# Mutating a minibinder against a GIY-YIG nuclease family protein

The starting design is a 64-residue minibinder that lays two helices against a GIY-YIG nuclease family protein from the Terrabacteria group. All structures and outcomes here come from computation, so the rankings reflect predicted interfaces and no measured affinity.

Target sequence: MKGRVRGMEELLEKVNKLPEEPGVYLFKDDAGQVLYVGKAVSLRHRVRSYFQGSQSPKVLALLEKARDLAYIVTANEVEALVLEANLIKQHRPRYNVVLKDDKTYPY

Starting binder sequence: SPHYTPEQKAALIEQLKQFLDEWHEDSMEYYREQGASEEQLEEARQAFRKYRADKIAKARRILQ

Predicted structure:
Amino acid sequence: MKGRVRGMEELLEKVNKLPEEPGVYLFKDDAGQVLYVGKAVSLRHRVRSYFQGSQSPKVLALLEKARDLAYIVTANEVEALVLEANLIKQHRPRYNVVLKDDKTYPY
Amino acid sequence: SPHYTPEQKAALIEQLKQFLDEWHEDSMEYYREQGASEEQLEEARQAFRKYRADKIAKARRILQ
């Protein structure tokens, strides 16, 4: 329990240092694998929202695994959209899915 | 947007389409390798079409 709480506190410290700029953020696990790529108009505000209020089961599962955060500031929201798509294509993050459940096809 | 020419706007939209289409094709290949049925593959195609359309529409609204 304390290890998870402490790892979450370190992640939240990184979140609070995010700039209020448009860009792309990457949630990573403890091995550095990219779990999720997202786009933001404000990196700080968007990423903070993951830790506020109730979250969907998919988001809870993501946050249970996330241990690190990287980000890239872009000049505007369109460049963030294009970069997001490129990084999703490149990394195939587990939590960037087009289907309604979090199961991958097939077993 | 006043910061892009019409040609630049079109190029950004095409680049977005290209990256989304590459992700779709890579995903379909992965699903096939994992033994997805034709019904599962069709479901994935339709979900991707919606995702792609939504992202492109958003980019166009921002570039307006």

On the binder's first helix, L12, L16, F19 and L20 cover the target's V78, V82 and A85, while W23 rests against its I88, K89, N96 and V98. Binder E22 and D26 form salt bridges with target K89 and R92. The second helix meets target V98 through A47, F48 and Y51, and pairs K55 with target E84. Every mutation below is made in the binder, on the best design so far.

1. What do Q40→L and A44→M do? Both lie in the second helix, where Q40 grazes target P106 and A44 brushes target V98 and L99. Result: Predicted affinity is far lower, and no reliable pose emerges. Such faint original contacts do not explain the loss.

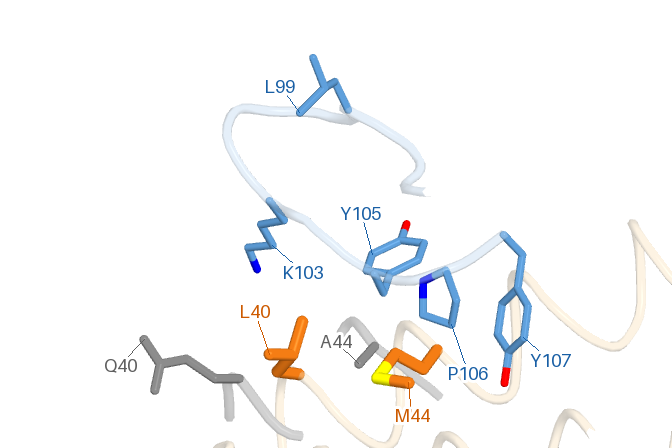
Q40→L and A44→M near target L99 and P106, with old side chains gray, new ones orange and target residues blue. These views use one predicted model apiece and draw its polar contacts as dashes; only those that persist from model to model count as bonds in the text.

2. How does A36→P fare with K58→R? Loop residue A36 leans on target P106, and K58 lies near the similarly charged target K39. Result: The design ranks far worse and has no clear placement. Proline may strain the loop, and arginine keeps the positive charge, but their effects cannot be separated.

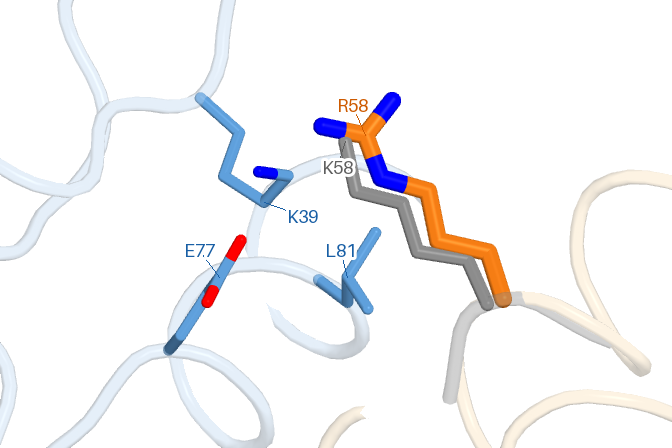
K58→R, laid onto the earlier design's pose, near target K39, E77 and L81.

3. What follows from L20→V and K55→R? L20 sits against target A85, and K55 forms a salt bridge with target E84. Result: Predicted affinity is higher, and both mutations are kept. V20 only skims A85, while R55 retains the bridge and adds contact with target L81, despite nearing target K39. Arginine's longer reach may help, though neither mutation is tested alone.

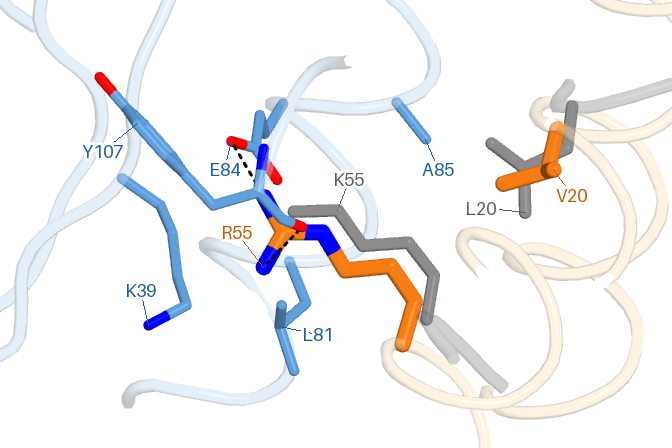
K55→R and L20→V with target K39, L81, E84 and A85.

4. What happens with F19→L? This first-helix ring covers target V82, A85 and N86. Result: The design is inferior by the score. Leucine keeps A85 and N86 but loses V82. Binder K58 also leaves target L81, and binder R55 is no longer close to target K39. These shifts do not establish a cause.

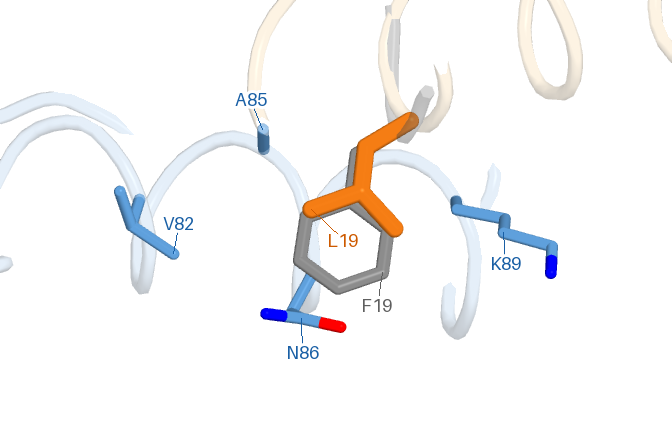
F19→L beside target V82, A85, N86 and K89.

5. How do E22→H and Y51→H compare? E22 pairs with target K89, and Y51 now lies against target P106 and Y107. Result: The predicted effect is strongly negative, leaving the binder's position uncertain. Histidine is mostly neutral, so it probably forfeits the salt bridge at 22, and it offers a smaller ring at 51.

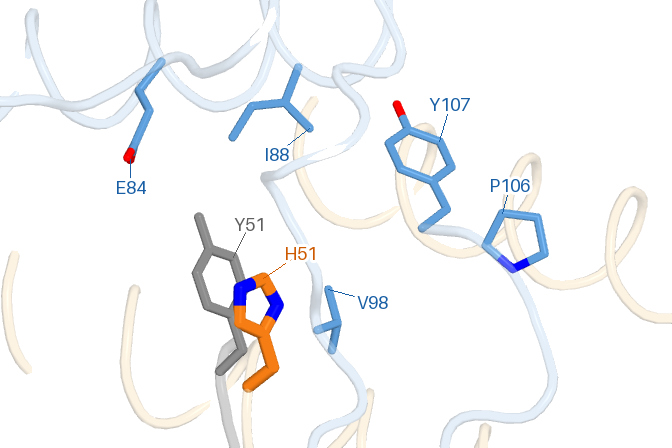
Y51→H among target I88, V98, P106 and Y107.

6. What about E22→D with K58→I? E22 bridges to target K89, while K58 touches target L81 close to target K39. Result: This design ranks far worse, without a dependable pose. Aspartate may be too short to reach K89, or branched isoleucine may fit the second helix poorly.

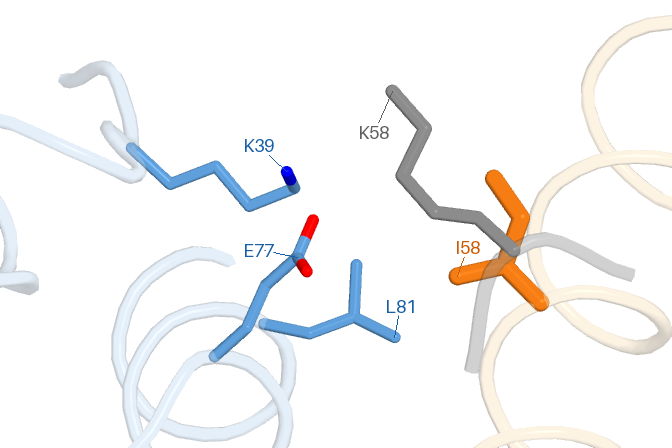
K58→I near target K39, E77 and L81.

7. What does L16→F change? L16 sits in the first helix against target V82. Result: The mutation is predicted to be very damaging, and no convincing complex forms. Both side chains are hydrophobic, which suggests that the ring's bulk or shape is the problem.

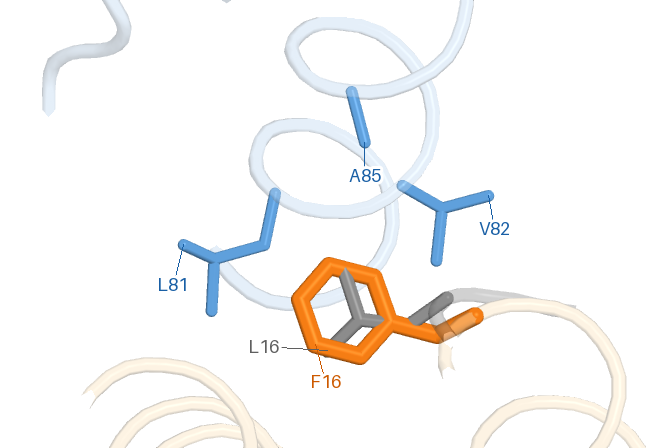
L16→F, overlaid on the earlier design's pose, with target L81, V82 and A85.

8. How do E22→F and Y30→Q fare? E22 pairs with target K89, and Y30 makes glancing contact with target R92. Result: Predicted affinity is much lower, and the pose is unresolved. Phenylalanine cannot form a salt bridge, a plausible cost, although Q30 may contribute.

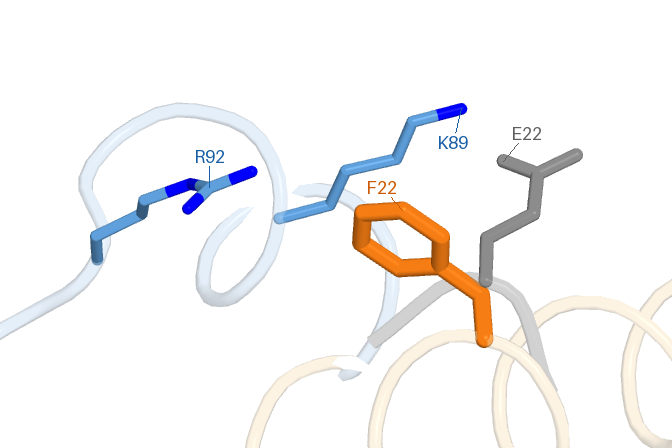
E22→F beside target K89 and R92.

9. What is the effect of R55→T? R55 bridges to target E84 and lies against target L81, near target K39. Result: The design is far inferior by the score and cannot be placed reliably. Short, neutral threonine presumably gives up both the charge pairing and the reach.

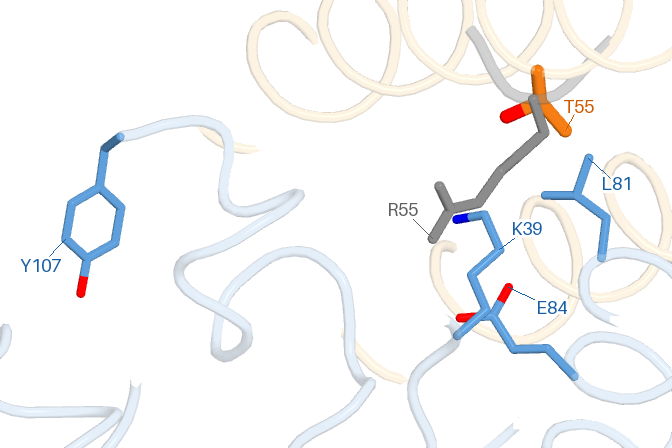
R55→T with target K39, L81 and E84.

10. And R55→V, replacing the same partner of target E84 and L81? Result: It ranks far worse, again with no settled pose. A small hydrophobic side chain seems no substitute for a long, positive one.

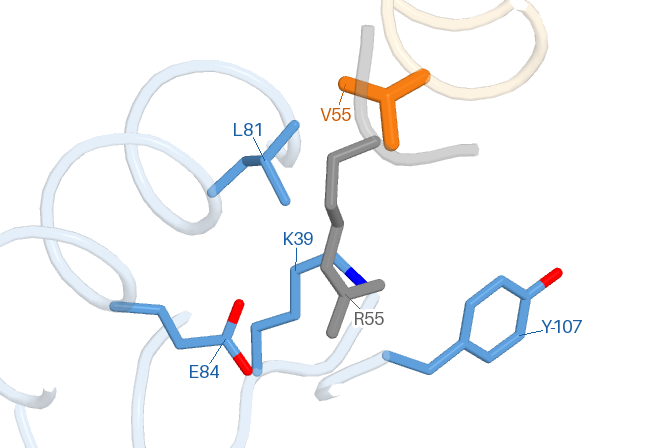
R55→V with target K39, L81 and E84.

11. What comes of V20→L with F48→E? The first restores the starting residue where V20 skims target A85, and the second replaces a ring resting on target V98. Result: The pair is predicted to be severely damaging, with no trustworthy pose. The starting design accommodates L20, so the likelier cause is a charge placed against hydrophobic V98.

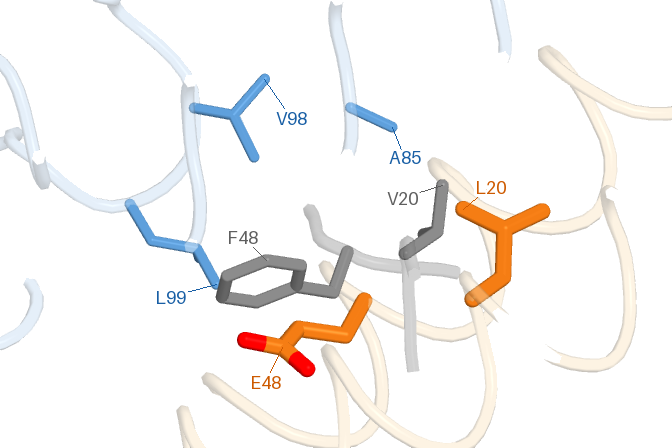
F48→E and V20→L near target A85, V98 and L99.

12. How do E22→K and S27→G affect the design? In the first helix, E22 pairs with target K89 and S27 grazes target R92. Result: Predicted affinity is far lower, and the placement is unclear. Lysine would face a like charge, and glycine may loosen the helix.

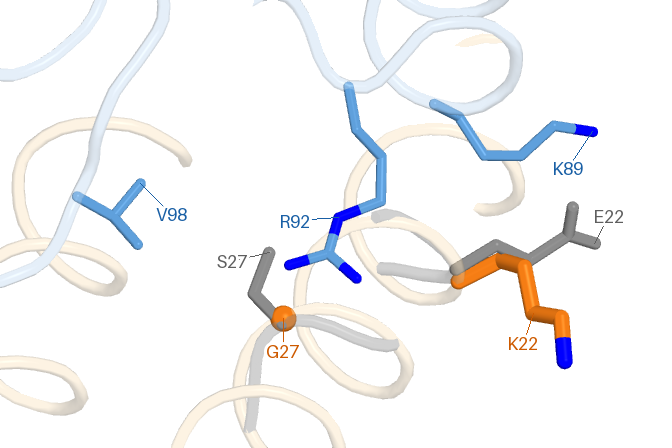
E22→K and S27→G, laid onto the earlier design's pose, near target K89 and R92.

13. What does Y30→E do? Y30, late in the first helix, only brushes target R92. Result: The predicted effect is strongly positive, and this becomes the best design so far. E30 makes no consistent target contact here, but binder Y4 gains target V78 and binder E43 gains target L99. An acid near R92 may improve the charge match, though direct contacts at 30 do not explain the gain.

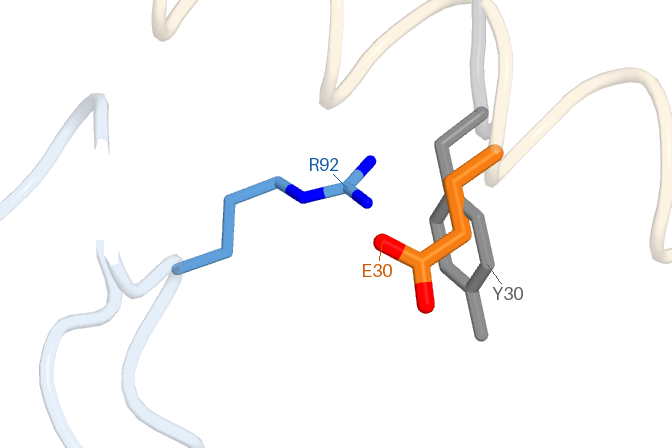
Y30→E beside target R92.

14. What happens with Y4→F and E30→D? Loop residue Y4 hydrogen-bonds to target N76 and E79 and touches target V78, while E30 has no regular partner. Result: The design ranks worse. F4 keeps V78 but loses the hydrogen bonds. D30 bridges to target R92, which binder D26 also contacts. Losing the tyrosine hydroxyl may outweigh those gains.

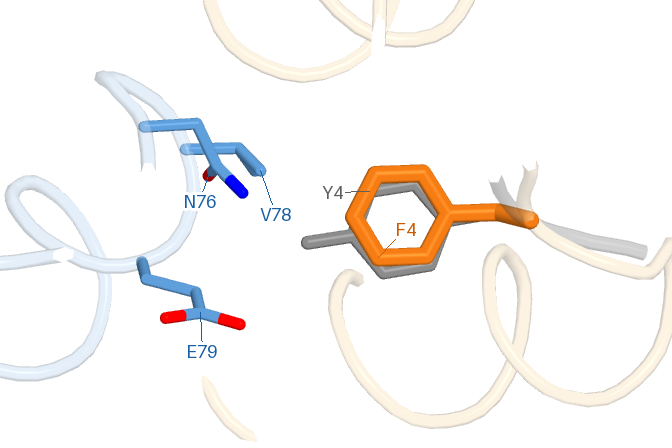
Y4→F with target N76, V78 and E79.

15. How do K58→E and I62→L compare? K58 lies against target L81 and the like-charged target K39, and I62 meets target E77 and V78. Result: The pair is predicted to be advantageous and is carried forward. E58 forms a salt bridge with K39 and keeps L81, while L62 retains the old contacts. Binder L16 and D26 gain target L81 and R92 respectively, and binder E43 loses target L99. Turning repulsion into attraction is a plausible reason, but L62 may share the credit.

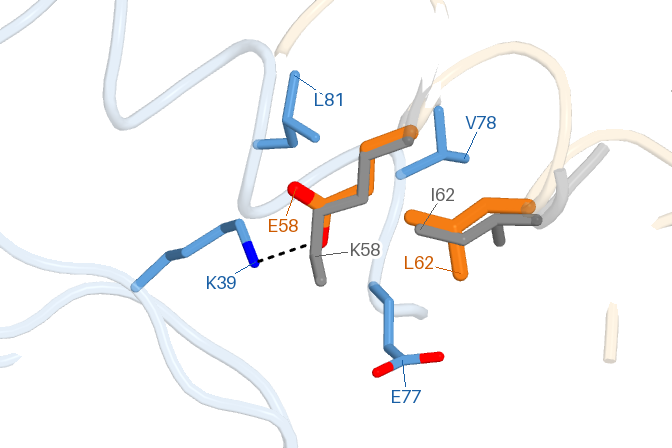
K58→E and I62→L with target K39, E77, V78 and L81.

16. What follows from A47→E and K50→E? In the second helix, A47 rests on target V98 and L99, and K50 is near the positive target K100. Result: Predicted affinity is much lower. E47 keeps its neighbours, but E50 finds no lasting partner. Binder E58 loses its bridge to target K39 and nears target E77, while binder E43 nears target D101. The added negative charge may unsettle the helix, particularly against a hydrophobic patch.

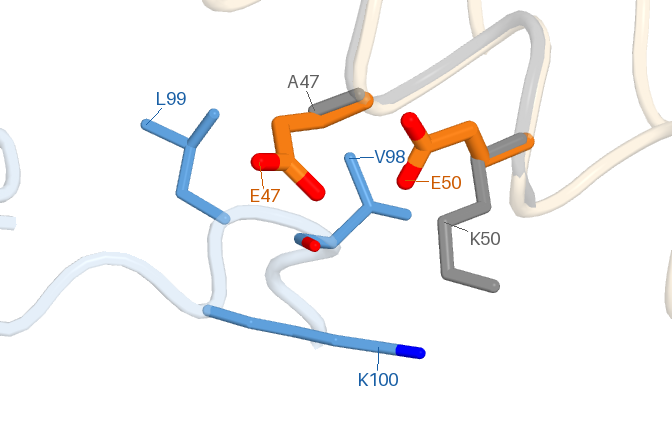
A47→E and K50→E near target V98, L99 and K100.

17. What is the effect of F19→A? F19 now contacts target V82, A85, N86 and K89. Result: The mutation is predicted to be tolerated, ranking about the same, and F19 stays. Alanine keeps only A85 and N86. Leucine kept those too yet ranked worse in an earlier background, so neither size nor contacts explain this position.

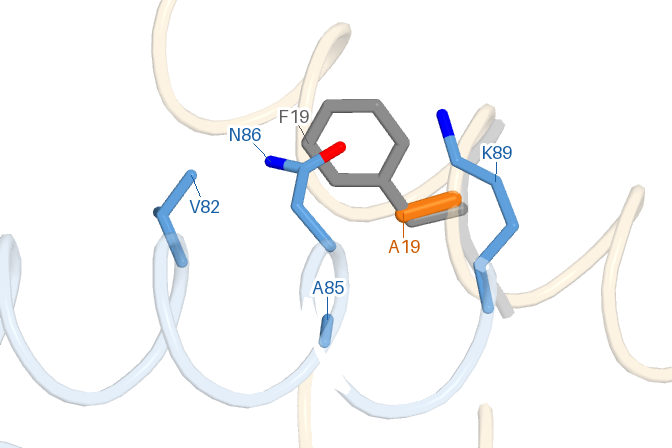
F19→A beside target V82, A85, N86 and K89.

The best design overall is design 15, carrying L20→V, Y30→E, K55→R, K58→E and I62→L. It ranks far better than the start, and its interface is confidently predicted.

Final binder sequence: SPHYTPEQKAALIEQLKQFVDEWHEDSMEEYREQGASEEQLEEARQAFRKYRADRIAEARRLLQ

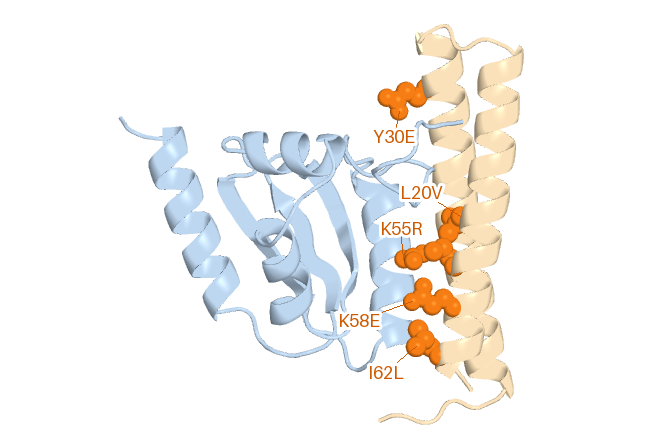
The final complex, with the target pale blue, the binder pale orange and side chains that differ from the start as orange spheres.

The predictions favor a hydrophobic contact surface bordered by matched charges. Binder L16 meets target L81, W23 spans target I88 and V98, A47 and F48 cover target V98, and L62 and L63 cover target V78. Around these, they favor a long positive side chain at 55 for target E84 and a tyrosine at 4 for target N76 and E79. Glutamates at 22, 30 and 58 form salt bridges with target K89, R92 and K39 in the final model.

The clearest things to avoid are phenylalanine at binder position 16 and short neutral residues at 55. Paired mutations also argue, less firmly, against replacing E22, removing the Y4 hydroxyl or putting acids at 47 and 48. Position 19 is predicted to accept alanine despite its ring's broad contact.